Scientist: The target is a HEPN domain protein from Bacillota, and the binder is a nanobody. Both are numbered straight along the chain, not by an antibody scheme.
Target sequence: MDLASAEHLLNMHPTPMEVICYHCQQSAEKYLKSYLVLRGKNPPKTHDLDELCKLCSETHDGFGKVADHCSDLTAYGVQTRYPMGLTLEERDTSQALNGARAIREFILALAAELAG
Starting binder sequence: QVQLVETGGGLVQAGGSLRLSCAASGRPISEFFMAWFRQAPGTEREFVALIMLLGGSVYADSVKGRFVISRDNDKNMAYLQMNSLKSEDTAIYYCGALRSGVSLGSDLVSKVLYWGQGTQVTVSS

This is the structural model for those sequences.
Amino acid sequence: MDLASAEHLLNMHPTPMEVICYHCQQSAEKYLKSYLVLRGKNPPKTHDLDELCKLCSETHDGFGKVADHCSDLTAYGVQTRYPMGLTLEERDTSQALNGARAIREFILALAAELAG
Amino acid sequence: QVQLVETGGGLVQAGGSLRLSCAASGRPISEFFMAWFRQAPGTEREFVALIMLLGGSVYADSVKGRFVISRDNDKNMAYLQMNSLKSEDTAIYYCGALRSGVSLGSDLVSKVLYWGQGTQVTVSS
């Protein structure tokens, strides 16, 4: 599970911040795609969480709560390796984790509503 | 259509500080990643710092720990606090607005949607 992987990697030295943020994006992507499948849609093959969030919002008007998280996490999504001389800080890792957790909790809550 | 205007450049002694401001109009900066770039004579424009929608930020290694990017969406402003300036920081500094969600692994200069006109920073030794 991508989010569990990100949480385990926090304990490594040196902390692999780029990899952690990549897994956060992957977690969010999988949750958004899972929601689309739950609503009977075929999720597109994309890493763009803005695109996925817009599609999800066609079936529920609460996705505004996570839209900025989707945009920020999309920035991490294509590669775990950044150009030479561009670096992240621990605060960026914490924000990515918070965003991935917020999207997970929101999707899980929506899934629970549909089951109930 | 977004217009960006930089202010705050000038002449400063090595070791000093400057704060650059980027005033945006046309659209709210809350829709964009905001970034600073710089260009010294005879060189290509290079990335300095970027701030995402919720405040996450990335820096070029050459400025990390000395420069701080920030945004104030209510005032439609982005800022670059430059501390411990070196002669190597001498350049024209440009504010840029990028699509939110642009990949940090991409060539960020090529992804800028709207550029400011630039402000000169000169660091004397």

Colleague: Take every structure and every verdict on binding here as a prediction from modelled complexes, not as a measurement.

Scientist: The first step combines three mutations: L to T at position 53, S to T at position 57 and S to P at position 103. Is the trio likely to make the binder stickier toward the target?

Colleague: No, it's likely to be far less sticky, so the baseline stays as it is. L53, in CDR2, packs on the target's D68, S71 and D72, and its backbone hydrogen-bonds to D72. S57, in the same loop, reaches the target's R91 with its side chain and D92 with its backbone. S103, in CDR3, only grazes A75 and V78. With the trio in place, the model no longer settles on a way to dock the binder. Threonine offers less greasy surface than leucine, which may hurt at 53, but the three can't be separated.

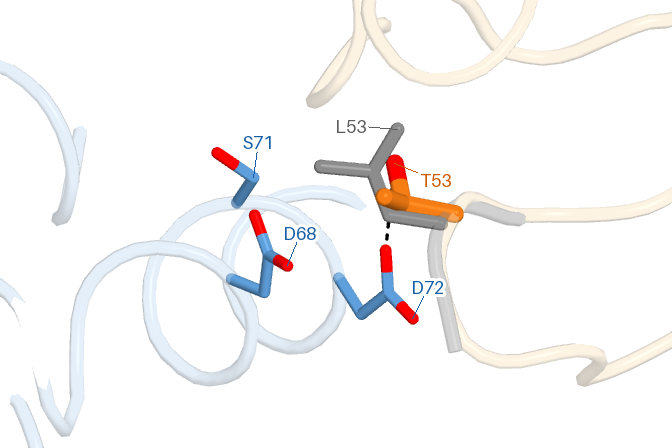
Close-up of L53T, with the old side chain in gray, the new one in orange and target residues D68, S71 and D72 in blue. Throughout, dashed lines are the polar contacts of just the one model drawn; a bond that most other predictions lack is treated as absent in the text.

Scientist: Next, L to Y at position 53, Y to W at position 59 and L to G at position 108. Would that variant beat the baseline at binding the target?

Colleague: Probably not; it is predicted to fall far short. L53 is the CDR2 leucine we just discussed. Y59, at the end of that loop, pairs backbone to backbone with the target's T87, and L108, in CDR3, lightly touches L86. Again no trustworthy docking emerges. Two bulkier aromatics in CDR2 may crowd the surface, though losing the leucine at 108 could matter too.

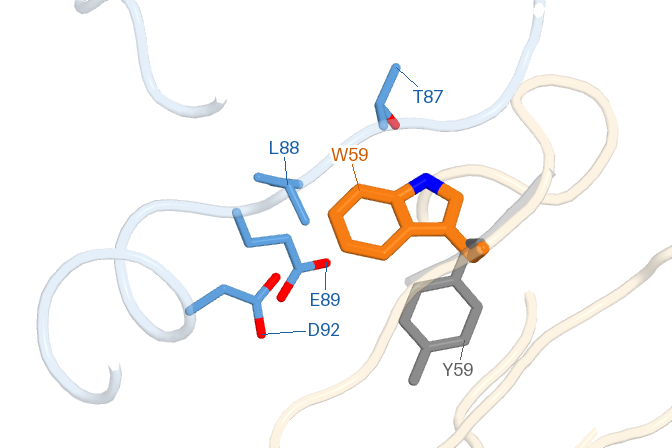
Close-up of Y59W, laid onto the earlier design's pose, with target residues T87, L88, E89 and D92.

Scientist: True or false: V to F at position 58, G to D at position 101 and S to H at position 103 together boost the binder's affinity for the target.

Colleague: False; affinity is predicted to drop sharply. V58, in CDR2, packs on the target's L86 and L88. G101 and S103, both in CDR3, make only light contacts, G101 with S71, T74 and A75, and S103 with A75 and V78. The variant has no reliable pose to compare. Phenylalanine is much larger than valine and may not fit against those leucines, but that's a guess while the other two change as well.

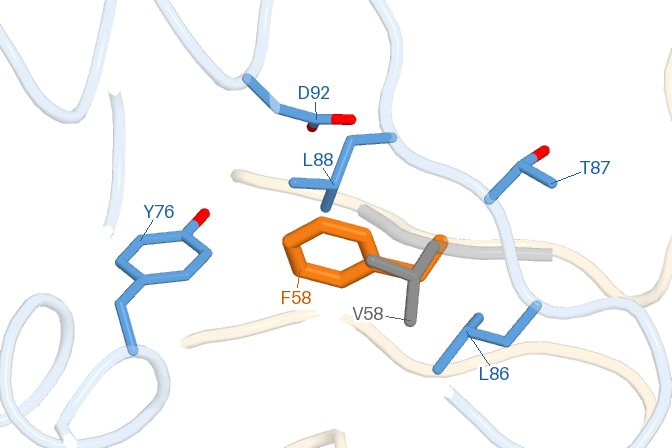
Close-up of V58F, with target residues Y76, L86, T87, L88 and D92.

Scientist: Now a single mutation, M to V at position 52. How does it affect the binder's affinity for the target?

Colleague: Affinity is expected to decrease. M52 is a CDR2 residue packed on the target's D72 and Y76. Valine keeps D72 but loses Y76, probably because it is shorter. Elsewhere the binder's F33 gains packing on S71 and its R99 forms a salt bridge with D48, yet these don't appear to make up for it.

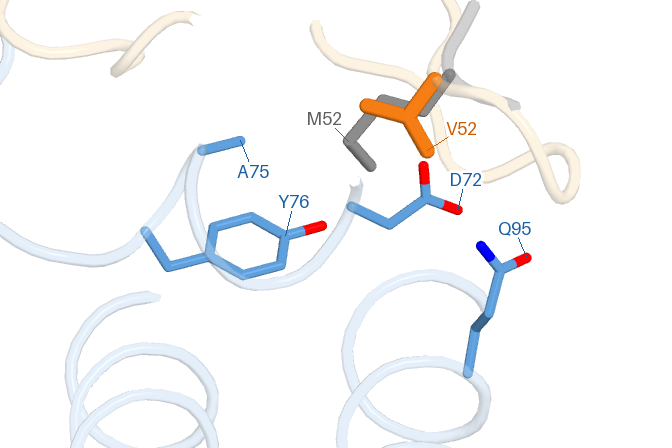
Close-up of M52V, with target residues D72, A75, Y76 and Q95.

Scientist: At the same position in the baseline, M to R at position 52. What would you expect it to do to the strength of binding, if anything?

Colleague: Probably weaken it, and by a lot. Methionine's contacts with D72 and Y76 can't be traced in the variant, because the predicted complex falls apart. Arginine's charge might seem to suit D72, but it gives up the greasy side chain that packs here, which may be the larger cost.

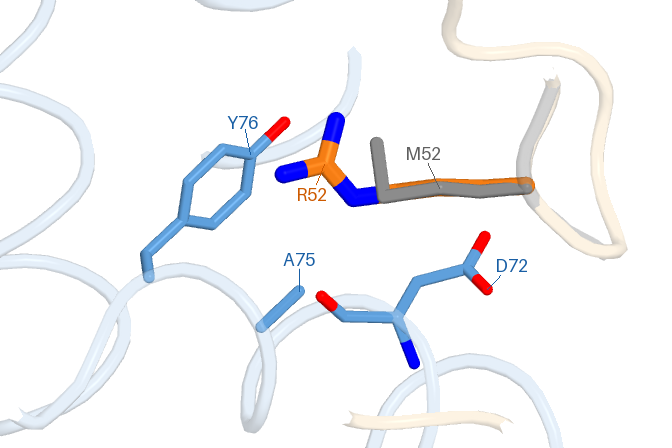
Close-up of M52R, laid onto the earlier design's pose, with target residues D72, A75 and Y76.

Scientist: What's the likely effect of G to L at position 55, S to N at position 57 and Y to L at position 59, all in CDR2?

Colleague: Likely a loss in binding. G55 just brushes the target's Q95; leucine there brushes D72 instead. N57 keeps the backbone hydrogen bond to D92 but drops the side chain's bond to R91. L59 keeps its backbone pairing with T87. A greasy leucine beside the acidic D72 is a poor match, which may contribute, but no single mutation can be blamed.

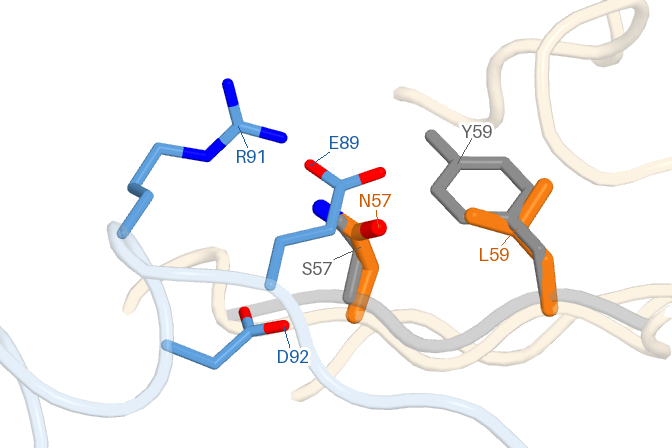
Close-up of Y59L and S57N, with target residues E89, R91 and D92.

Scientist: Is G to S at position 101 likely to make the binder stickier toward the target?

Colleague: No, likely less sticky. This CDR3 glycine lightly touches the target's S71, T74 and A75. Serine touches D48, D50 and T74, just as lightly. Those small shifts don't really explain the predicted loss.

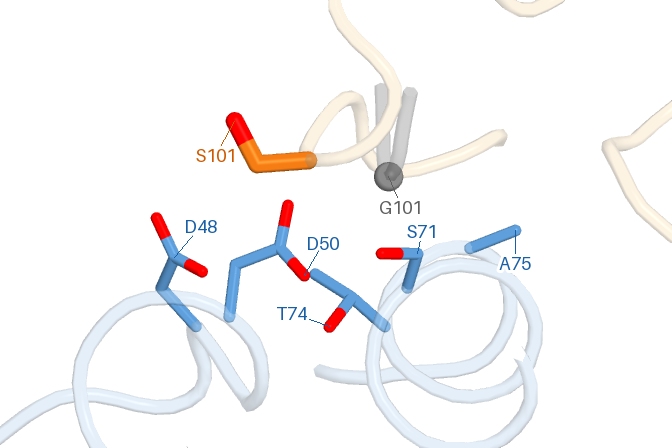
Close-up of G101S, with target residues D48, D50, S71, T74 and A75.

Scientist: Suppose G to S at position 56 were built. Would it beat the baseline at binding the target?

Colleague: Most likely, yes, so S56 joins the baseline. The CDR2 glycine offers only a backbone hydrogen bond to the target's Q95. Serine gives that up but packs on D92, and M52 picks up A75 as an extra contact. A small polar side chain is a reasonable neighbour for an acid, which may be part of the gain.

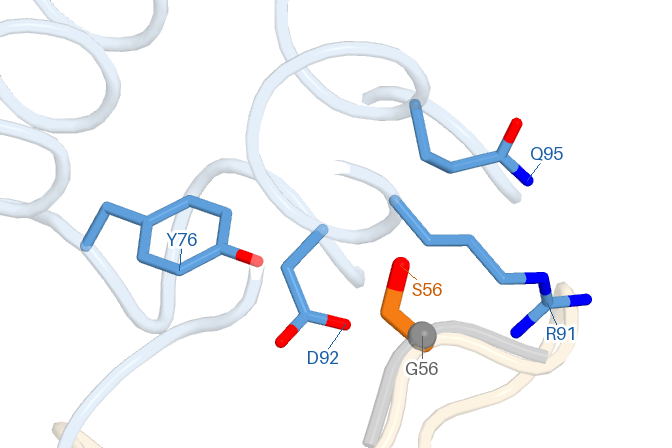
Close-up of G56S, with target residues Y76, R91, D92 and Q95.

Scientist: With S56 in place, true or false: L to F at position 54, S to A at position 100 and S to G at position 103 boost affinity for the target.

Colleague: False; affinity is predicted to fall a long way. L54, in CDR2, packs on the target's D68, H69 and D72, and its backbone bonds to D72 and Q95. Phenylalanine packs on D68, H69 and Q95, losing the packing on D72 and the backbone bond to Q95. M52 also loses D72. In CDR3, A100 touches D50 and S71 as lightly as serine did, and G103 still only grazes the target. The larger ring may disturb the loop, but this step doesn't isolate it.

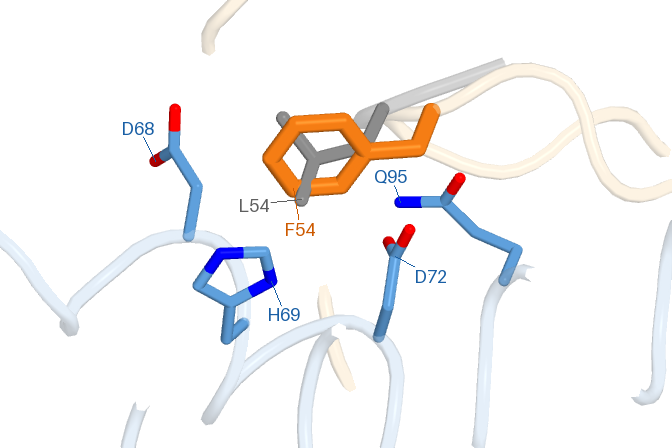
Close-up of L54F, with target residues D68, H69, D72 and Q95.

Scientist: Evaluate F to W at position 33, L to R at position 53 and S to L at position 56.

Colleague: Affinity is expected to decrease greatly. F33, in CDR1, packs on the target's D72 and A75; L53 packs on D68, S71 and D72; S56 packs on D92. None of this can be followed into the variant, whose docking is unresolved. Leucine is a poor partner for the acidic D92, one possible factor among three.

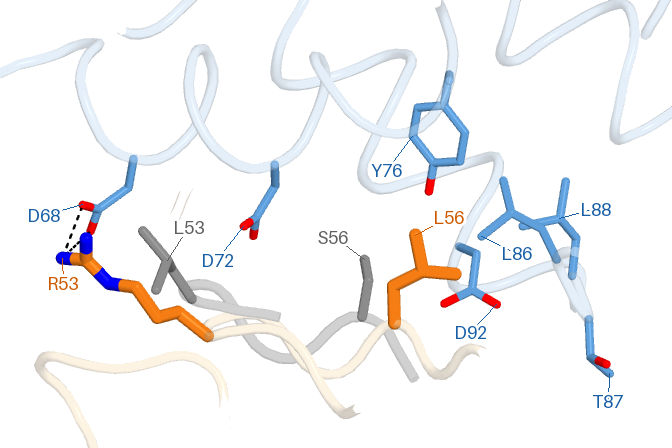
Close-up of S56L and L53R, with target residues D68, D72, Y76, L86, T87, L88 and D92.

Scientist: What would S to R at position 100, on its own, do to the strength of binding, if anything?

Colleague: Probably nothing, so the baseline doesn't change. That's surprising from the contacts: the CDR3 serine only skims the target's D50 and S71, while arginine forms salt bridges with D50 and D68 and both packs on and hydrogen-bonds to S71. L53 loses its packing on D72, however, which may offset the gain.

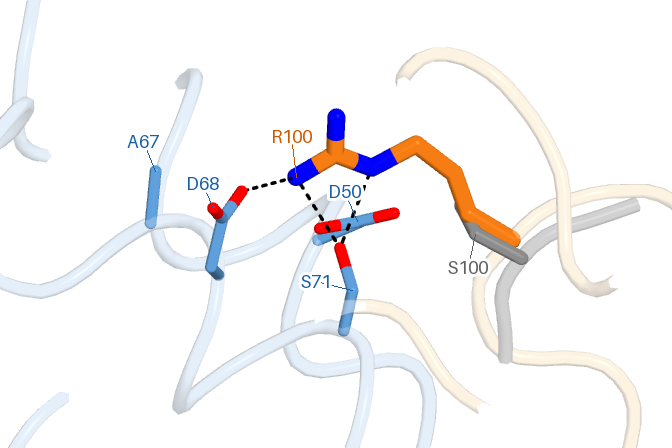
Close-up of S100R, with target residues D50, A67, D68 and S71.

Scientist: What's the likely effect of L to V at position 54, G to A at position 101 and L to S at position 104?

Colleague: Likely a large loss in binding. Besides L54 and G101, this changes L104, a CDR3 residue that pairs with the backbone of the target's A75 and packs on A75, Y76 and Y82. The model finds no dependable pose. Serine is too small and polar to replace leucine's packing, a plausible cause, but valine at 54 may hurt as well.

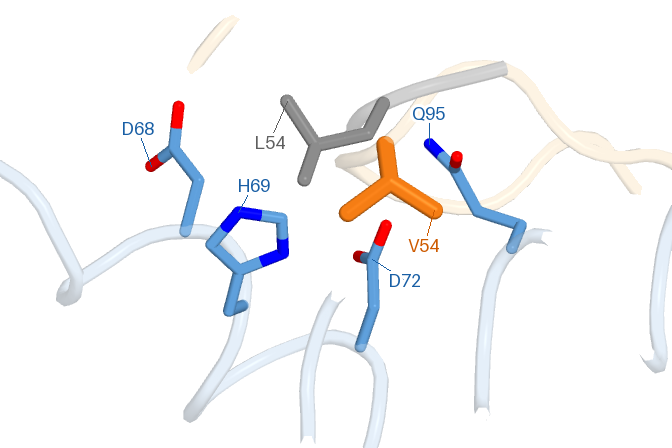
Close-up of L54V, laid onto the earlier design's pose, with target residues D68, H69, D72 and Q95.

Scientist: Is the set of G to F at position 55, G to I at position 101 and S to N at position 106 likely to make the binder stickier?

Colleague: No, likely much less sticky. In the current baseline, G55's backbone bonds to the target's R91, G101 lightly touches S71, T74 and A75, and S106, in CDR3, skims P83. With all three changed, the docking is lost. Two glycines become bulky, greasy residues, and there may be no room for them.

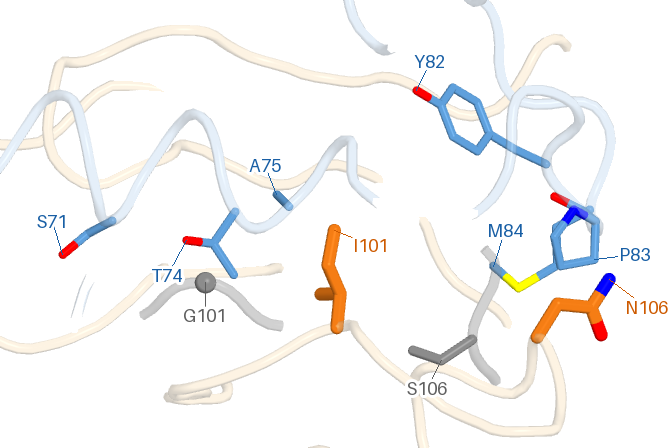
Close-up of G101I and S106N, laid onto the earlier design's pose, with target residues S71, T74, A75, Y82, P83 and M84.

Scientist: Would G to R at position 55, Y to G at position 59 and S to T at position 103 beat the baseline?

Colleague: Probably not; they'd be about even, and the baseline stands. R55 loses the backbone bond to the target's R91 and merely touches D72. G59 pairs through its backbone with T87, where tyrosine had only light contact with L86 and T87. T103 skims T74, A75 and V78, and L53 loses D72. Tyrosine's side chain was doing little at 59, which may be why removing it costs little.

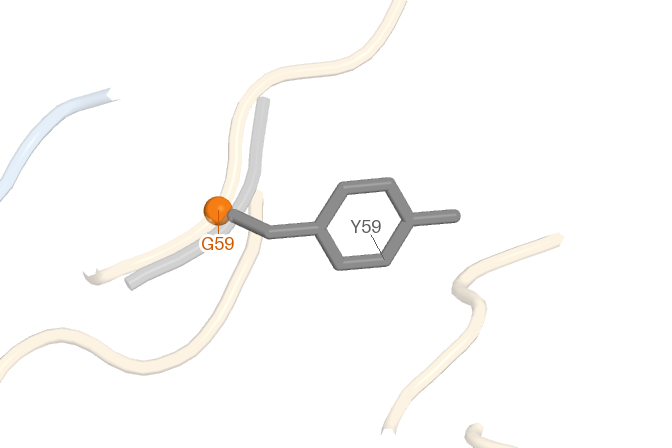
Close-up of Y59G, with no target residue close enough to be drawn.

Scientist: True or false: M to L at position 52, L to E at position 54 and S to A at position 56 raise affinity for the target.

Colleague: False; affinity is predicted to go down. L52 keeps D72 but loses the target's A75 and Y76. E54 still packs on D68, H69 and D72 and adds a side-chain hydrogen bond to H69, but it loses the backbone bond to Q95. A56 stays on D92 and bonds to Q95 through its backbone. Glutamate also sits near two like charges, D68 and D72, and that repulsion may weigh against it.

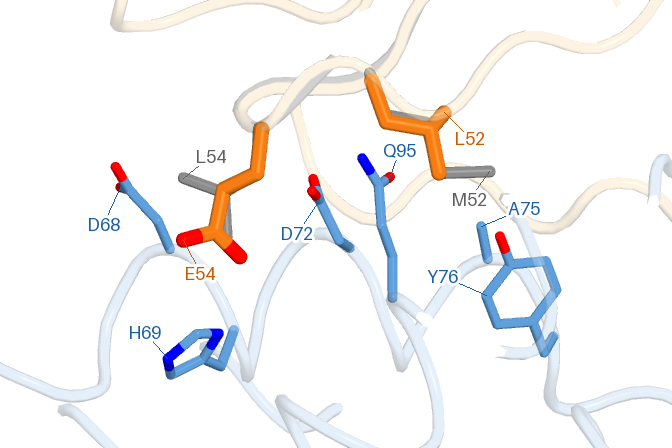
Close-up of L54E and M52L, with target residues D68, H69, D72, A75, Y76 and Q95.

Scientist: How do Y to R at position 59, S to R at position 100 and G to D at position 101 affect affinity together?

Colleague: Affinity is expected to increase, and all three enter the baseline. R59 pairs with T87 through its backbone, hydrogen-bonds to T87's backbone through its side chain, packs on T87 and E89, and forms salt bridges with the target's E89 and D92. R100 makes the same contacts as it did alone. D101 packs on D48 but lies near the like charges of D48 and D50. Since R100 alone made no difference, the opposite-charge contacts of R59 may explain much of the gain, though R59 isn't tested alone.

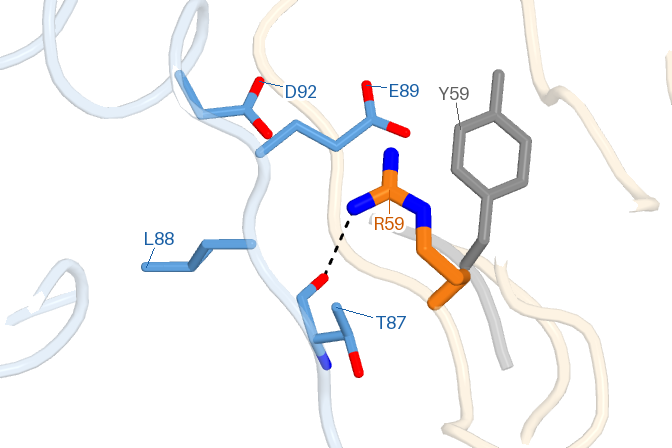
Close-up of Y59R, with target residues T87, L88, E89 and D92.

Scientist: From that baseline, what would F to N at position 33, D back to G at position 101 and S to Q at position 103 do to the strength of binding?

Colleague: Probably strengthen it, so these three are carried forward too. N33 only brushes the target's S71 and D72, where phenylalanine packed. G101 bonds to S71 through its backbone, and Q103 packs on T74, which serine merely grazed. R99 now forms a salt bridge with D48, while R100 packs on D50 and swaps its hydrogen bond to S71 for one to A67's backbone. Removing an acid from beside D48 and D50 probably helps, but the step doesn't prove it.

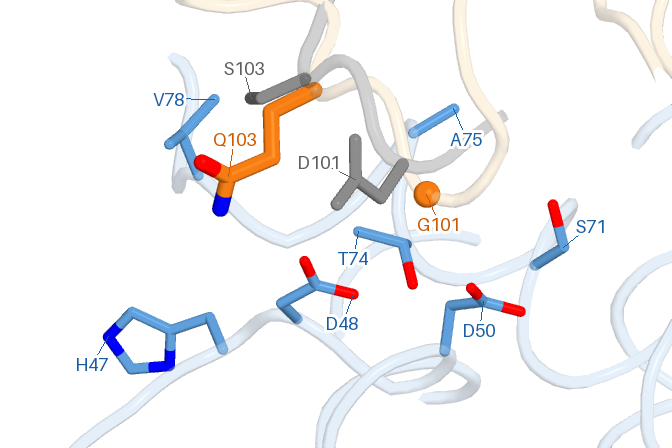
Close-up of D101G and S103Q, with target residues H47, D48, D50, S71, T74, A75 and V78.

Scientist: And L to F at position 54, now alone on this baseline?

Colleague: Likely a large loss in binding. As before, phenylalanine packs on the target's D68, H69 and Q95 but loses packing on D72 and the backbone bond to Q95. R100 also loses D50, while L53 regains D72. Here the mutation stands alone, so the predicted loss is its own; the larger ring probably fits less well than leucine.

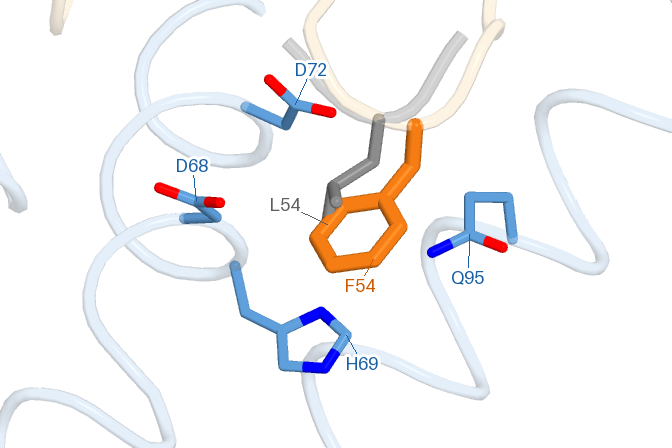
Close-up of L54F, with target residues D68, H69, D72 and Q95.

Scientist: Which design is best overall, then?

Colleague: The one carrying F33N, G56S, Y59R, S100R and S103Q, with glycine at 101. It is predicted to bind far better than the start.
Best design: QVQLVETGGGLVQAGGSLRLSCAASGRPISEFNMAWFRQAPGTEREFVALIMLLGSSVRADSVKGRFVISRDNDKNMAYLQMNSLKSEDTAIYYCGALRRGVQLGSDLVSKVLYWGQGTQVTVSS

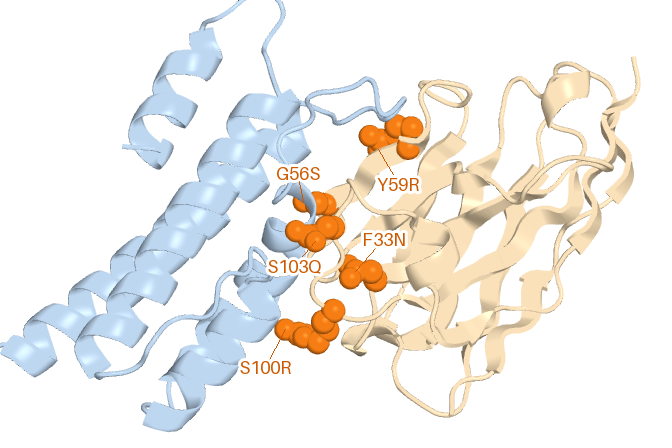
The whole final complex, with the target in pale blue, the binder in pale orange and the side chains that differ from the start as orange spheres.

Scientist: What does this target want from a binder?

Colleague: The predictions favor a greasy CDR2 core with positive charge around it. Leucine at 54 is the clearest requirement: phenylalanine alone costs a lot, and valine and glutamate appear only in losing sets. Methionine suits 52, where valine and arginine each lose alone. Leucine at 53 and 104 and valine at 58 look worth keeping, but their replacements were tried only in groups.

Around that core, the target shows many acids. Arginine at 59 can meet E89 and D92, arginine at 100 can meet D50 and D68, and R99 can meet D48. Salt bridges don't guarantee a gain, though, as R100 alone shows. Serine at 56 is favored beside D92, and glutamine at 103 comes with a gain shared by other mutations.

Keep 101 as glycine: serine alone loses, and although aspartate came in with one improving set, replacing it was part of the next. Be wary of greasy bulk at 55 and 56, and of acids facing the target's own acids.